# Designing a minibinder against a RimK-like protein

The target was the RimK-like ATPgrasp N-terminal domain-containing protein from Methanomicrobiales archaeon HGW-Methanomicrobiales-3.

Target sequence: MSEQYGYKTEPYYTILSHELKGEEVSPDSRSVLDASVVPLCLLRASRAGIPVADCVIAQECIRFPAILYGLNYFSCTSGYTVVRDPAAAKDLIRHITNSGKYPYCYQPLSADDDVIEVTVIFGRAGSSDDAVRDCAPRLYAEFRIPLMTLILIRNKDGVRLSAIAPARYPALPPAERSLLRSYLSGQVFL

Starting binder sequence: GPKLWVFPDGETEEEEFNLPLIAFAPEVSQEEIDRIADEYDRVRGFDVVEFTEDGITFLRLKRR

Predicted structure:
Amino acid sequence: MSEQYGYKTEPYYTILSHELKGEEVSPDSRSVLDASVVPLCLLRASRAGIPVADCVIAQECIRFPAILYGLNYFSCTSGYTVVRDPAAAKDLIRHITNSGKYPYCYQPLSADDDVIEVTVIFGRAGSSDDAVRDCAPRLYAEFRIPLMTLILIRNKDGVRLSAIAPARYPALPPAERSLLRSYLSGQVFL
Amino acid sequence: GPKLWVFPDGETEEEEFNLPLIAFAPEVSQEEIDRIADEYDRVRGFDVVEFTEDGITFLRLKRR
């Protein structure tokens, strides 16, 4: 069972411990928690005017294909699965709910929907897609998470937020790590 | 702005899962960084590895 759920594990409590001492730390613990729980993430983003996926908190997935996310504190949004039939959904739901002890959610997909992942550094996405480049700064402004992976549902009409997933600093390509460090040093202008 | 940033660590999912990497703003003194590192080492029970990349100081925390 994976417990690498970014900010809700050791990194989350590291943030919180510094906040308890009154220190200014980024990201803040509330934003990390909101981002890690898909319905909270979508509610917060939606209230800020950002397009979001349809999301159903459920005991049974009845729309296919769909993206499934666990909602317990062990769940990681980067471990999402797209399910295409009821049998696959039942096995996955049993796993992500720990045999029904926790809720989950699903996000129905249309035939022309594509699920994409985009690394975002201080609101900057490396994507050439205009909808992604418009969405990323708005999500950064709302959540203030300097390093994140956006899980997006894309079609001809644009993008909708599916979830925010953690991204790990050492796993970044060298150019992205250098960009991140430039922001940390204050050397990025305009 | 922030005094420090916290990132998830680990180059792969098998390494250092769920452990923090702490980065410090350039204006934070080495004395303050040393104090924070000492607290993690002596009070909270982490092995602390300090490193610097392009003038940014990081603390990598490992469980004993």

All structures and outcomes here were computed rather than measured, and real binding may differ.

## The first strand and its loop

Introducing L4A, G10R and E11T into the starting binder, the initial baseline, decreased its predicted affinity. Ala4, in the first strand, lost leucine's packing against target His18 and Val25. In the following loop, positions 10 and 11 lost their backbone hydrogen bonds to target Arg168, and Arg10 placed a like charge beside it. Any of these changes could have contributed.

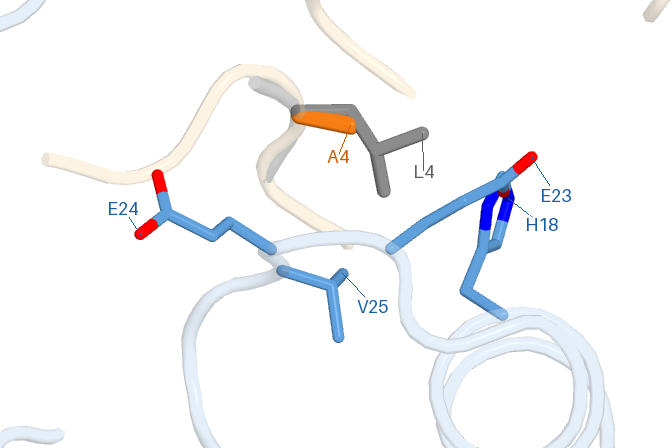
L4A near target His18 and Val25, with the old side chain gray, the new one orange and target residues blue. Here and below, any dashes link polar atoms that lie close in one sampled model; the text counts only contacts that most of the models share.

The predicted effect of D9Y on binding was essentially neutral. Loop residue Asp9 had only grazed the target, whereas tyrosine lay against target Tyr169 and Pro170. Binder Pro8 and Glu11 lost packing nearby, perhaps offsetting the gain, and the baseline stayed as it was.

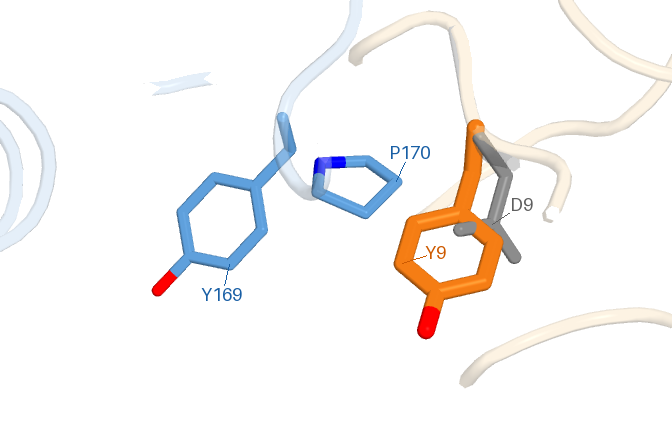
D9Y beside target Tyr169 and Pro170.

## Hydrophobic side chains on the strands

With F58I, modelled binding deteriorated versus the baseline. Phe58, in the binder's fourth strand, had touched target Tyr169 and Arg181, but isoleucine reached only Tyr169. Binder Trp5 also lost target Pro146. The broad ring probably filled this space better than a shorter, branched side chain.

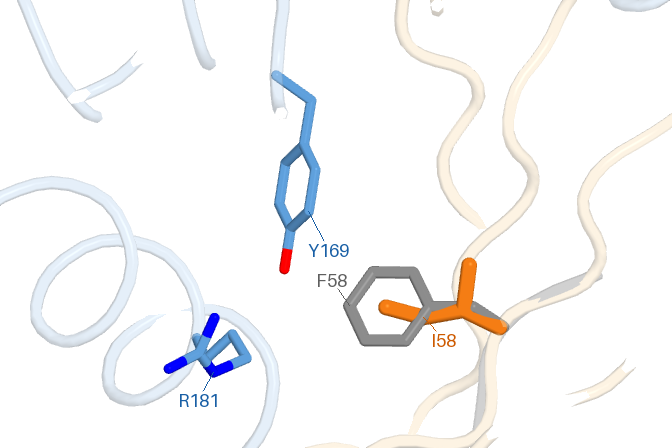
F58I with target Tyr169 and Arg181.

Introducing G1H, F7M and I22Q sharply decreased the expected affinity. The candidate could not be placed reliably on the target, so its contacts were unknown. Binder Gly1 had been peripheral, but Phe7 had rested against target Leu147, Leu180 and Leu184, and binder Ile22 against target Thr14. A flexible methionine or polar glutamine may have undermined that packing.

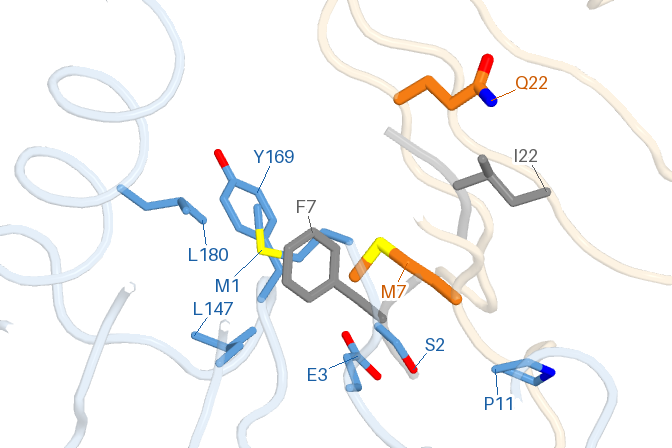
F7M and I22Q, with target residues including Pro11, Leu147, Tyr169 and Leu180.

The computed effect of L4N, E11K and R44K was strongly unfavorable, again leaving no trustworthy bound arrangement. Asparagine put a polar group where leucine had met target His18 and Val25. Lys11 reversed a charge near target Arg168, and Lys44 replaced the hydrogen-bond partner of target Ser17. Their separate costs could not be resolved.

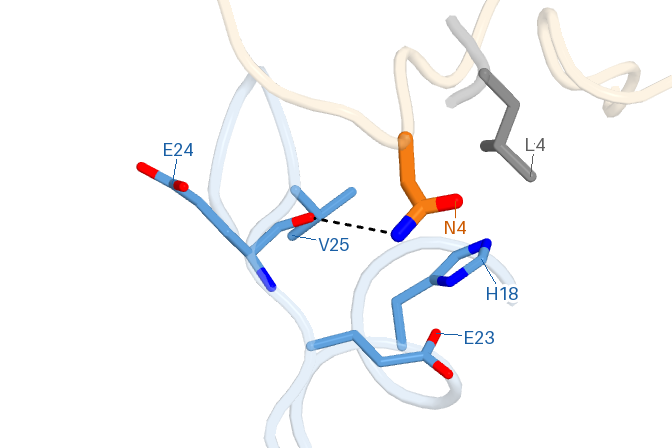
L4N with target His18, Glu23, Glu24 and Val25.

## The helices

With E16I, predicted binding improved greatly, and this candidate became the baseline. Glu16, in the binder's first helix, had made no stable contact. Isoleucine packed against target Arg168, while binder Phe17 gained target Phe74. Arginine offers a hydrocarbon stretch as well as a charge, which may explain why a nonpolar neighbor suited it.

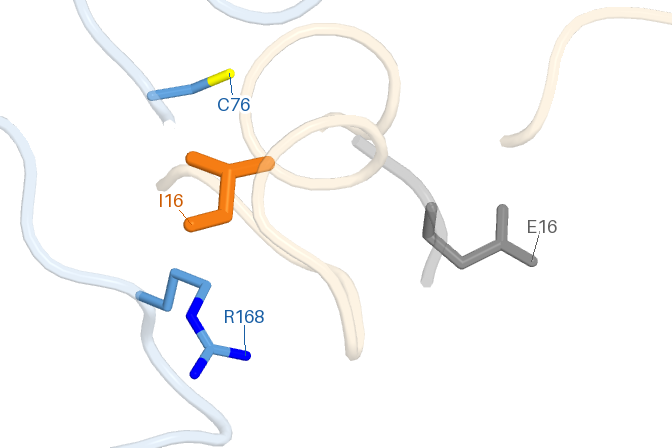
E16I near target Cys76 and Arg168, with the old binder overlaid on the new pose.

Introducing R44Y left the modelled affinity about unchanged, and the candidate was not kept. This second-helix position exchanged a hydrogen bond to target Ser17 for one to Lys21, plausibly an even trade. Elsewhere, binder Asp9 gained a contact and Phe17 lost one.

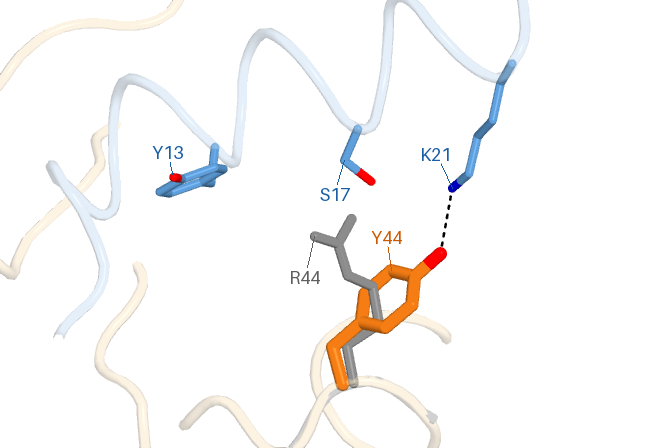
R44Y with target Tyr13, Ser17 and Lys21.

The predicted effect of E13D was strongly unfavorable. Glu13, in the binder's first helix, had leaned on target Thr77, but aspartate found no steady partner. Packing by binder Lys3 and Phe17 was also lost. Because the charge was preserved, the shorter reach was a likely cause.

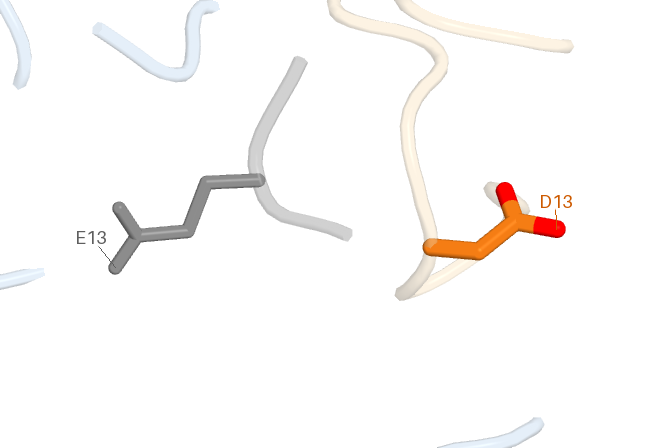
E13D, with the old binder overlaid on the new pose.

## The amino terminus and periphery

With P2L, K3L and I16V, expected binding deteriorated versus the baseline. Binder Leu2 added contact with target Val25, but Leu3 could not retain lysine's salt bridge to target Glu23. Valine at position 16 no longer reached target Arg168. Either loss might have outweighed the new packing.

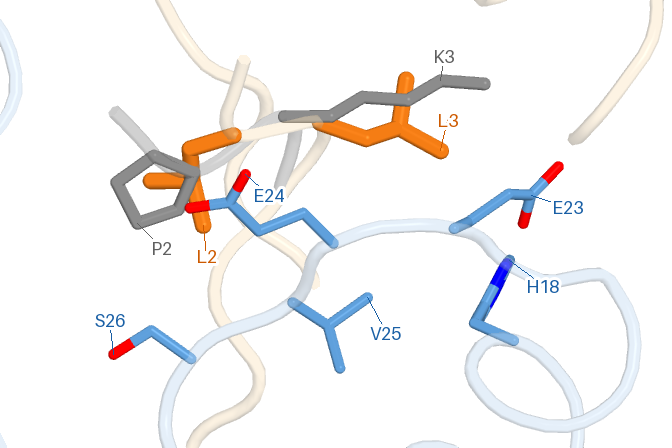
P2L and K3L alongside target His18 and Glu23 through Ser26.

Introducing Q30R decreased the predicted affinity. Neither side chain at this second-helix position made lasting contact with the target, and binder Phe17 even gained packing against target Thr9. The contacts did not explain the decline.

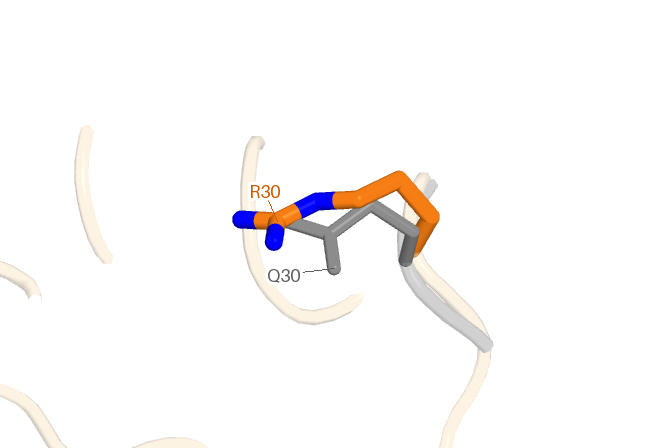
Q30R on the binder.

## The loop, first helix and second strand

The modelled effect of G10V was strongly unfavorable. Valine packed against target Arg168 in place of glycine's backbone hydrogen bond. The backbone bond from binder Pro8 to target Tyr169 disappeared, as did the salt bridge from binder Lys3 to target Glu23. Glycine may have allowed a loop shape that branched valine resisted.

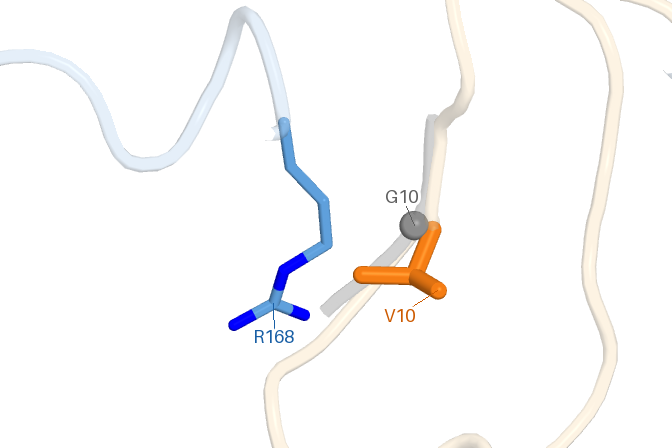
G10V beside target Arg168.

With F17N, Q30R and R44Y, computed binding improved, and all three joined E16I in the baseline. Binder Phe17 had touched target Phe74 and formed backbone bonds with Thr9 and Glu10; asparagine instead met target Pro166. Binder Asn18 gained a hydrogen bond to the backbone of target Glu10. Binder Tyr44 again bonded to target Lys21, while Arg30 had no stable partner. Q30R alone had hurt and R44Y had been neutral, which pointed toward F17N, although the benefit may have required the combination.

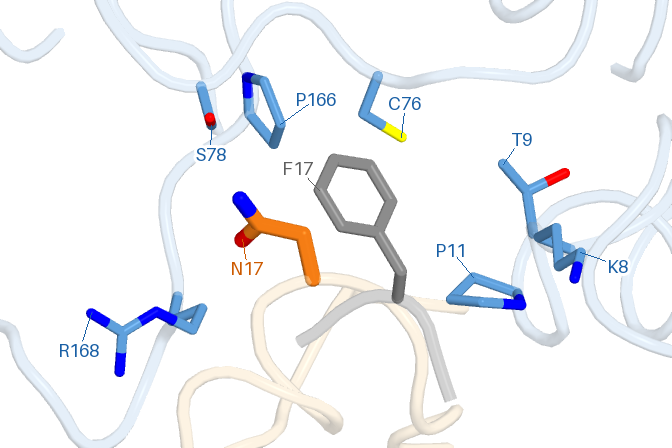
F17N among target residues including Thr9, Pro11, Pro166 and Arg168.

Introducing D9Y, L19T and P20T increased the predicted affinity, and all three were carried forward. Tyrosine again covered target Tyr169 and Pro170. In the second strand, position 19 still only brushed target Pro11, while Thr20 kept proline's contacts with target Pro11 and Thr14 but lost Glu10. Binder Phe7, Pro8 and Glu11 gained packing, perhaps outweighing losses at Pro2 and Lys3. D9Y had been neutral earlier, so the threonines or the altered background probably mattered.

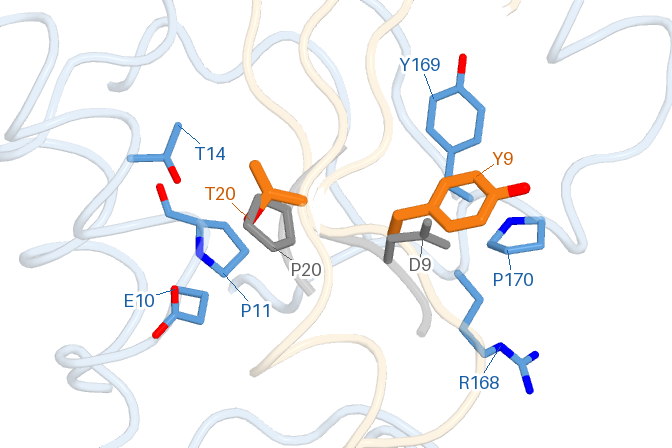
P20T and D9Y with target residues including Pro11, Thr14, Tyr169 and Pro170.

## The first strand and its target partners

The expected effect of W5Y, T12P and N17D was strongly unfavorable. Tyr5 retained tryptophan's target partners, and Pro12 only skimmed target Arg168. Asp17 lost the contacts that asparagine made in this baseline with target Thr9 and Glu10. The binder shifted, and its Phe7 lost target Tyr169 and Leu184. A smaller ring, a stiffer loop or repulsion from target Glu10 could each have contributed.

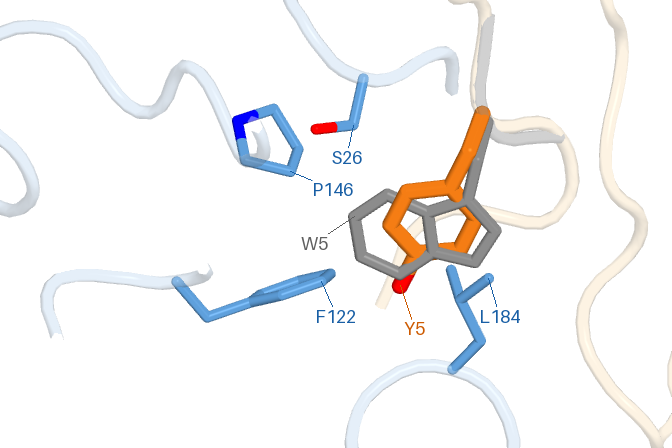
W5Y with target Ser26, Phe122, Pro146 and Leu184.

With F7I, E53N and D54G, predicted binding deteriorated sharply. Isoleucine made only glancing contacts in place of phenylalanine's packing against the target leucines and Tyr169. Asn53 lost the salt bridge to target Arg181, and Gly54 lost packing against that same residue. The binder moved, and its Trp5 left its hydrophobic partners, suggesting that these neighboring contacts supported one another.

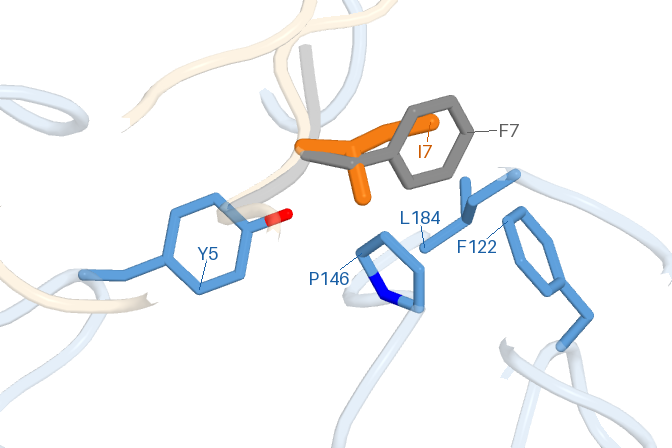
F7I near target Tyr5, Phe122, Pro146 and Leu184, with the old binder overlaid on the new pose.

Introducing L4F, E11D and T20S greatly decreased the modelled affinity. Phe4 added contact with target Val25 but lost a backbone bond to Glu24. The shorter Asp11 gave up packing against target Arg168, Pro170 and Ala171. Ser20 hydrogen-bonded to target Thr14 but lost Pro11. The new contacts apparently could not make up for those lost.

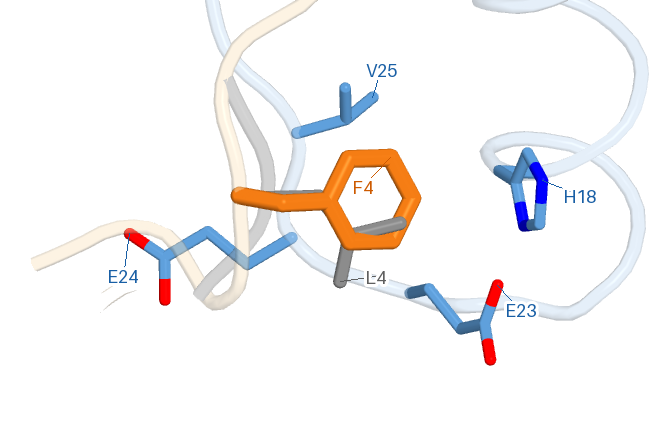
L4F with target His18, Glu23, Glu24 and Val25.

## The whole interface

The best design combined D9Y, E16I, F17N, L19T, P20T, Q30R and R44Y. It was predicted to bind far better than the start, with a confidently modelled interface.

Final binder sequence: GPKLWVFPYGETEEEINNTTLIAFAPEVSREEIDRIADEYDRVYGFDVVEFTEDGITFLRLKRR

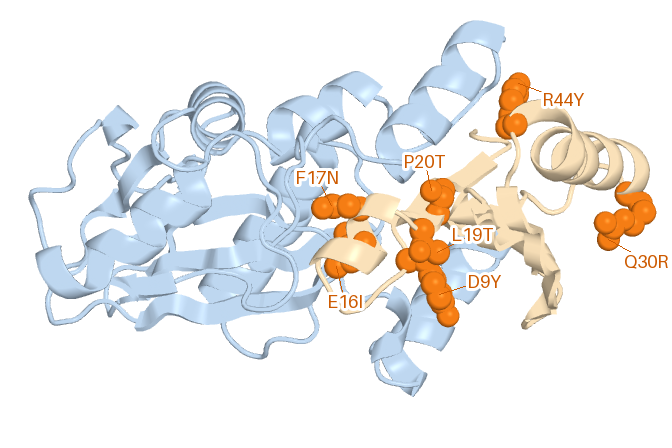
The final complex, with the target pale blue, the binder pale orange and substituted side chains as orange spheres.

The predictions favored a first strand paired with the backbone of target Glu24 and Ser26, carrying hydrophobic Leu4, Trp5, Val6 and Phe7. Its two rings met target Phe122, Pro146 and the leucine patch, while acidic binder Glu53 and Asp54 met target Arg181. Support for these choices came from contacts and combined substitutions.

Single substitutions gave firmer guidance on the binder: glycine over valine at 10, glutamate over aspartate at 13, isoleucine over glutamate at 16 and phenylalanine over isoleucine at 58. Aromatic Tyr9 and polar Asn17, Thr19 and Thr20 were favored only within groups. The predictions argued against candidates that removed the Phe7 ring, constrained the loop, shortened Glu11 or put positive charge near target Arg168.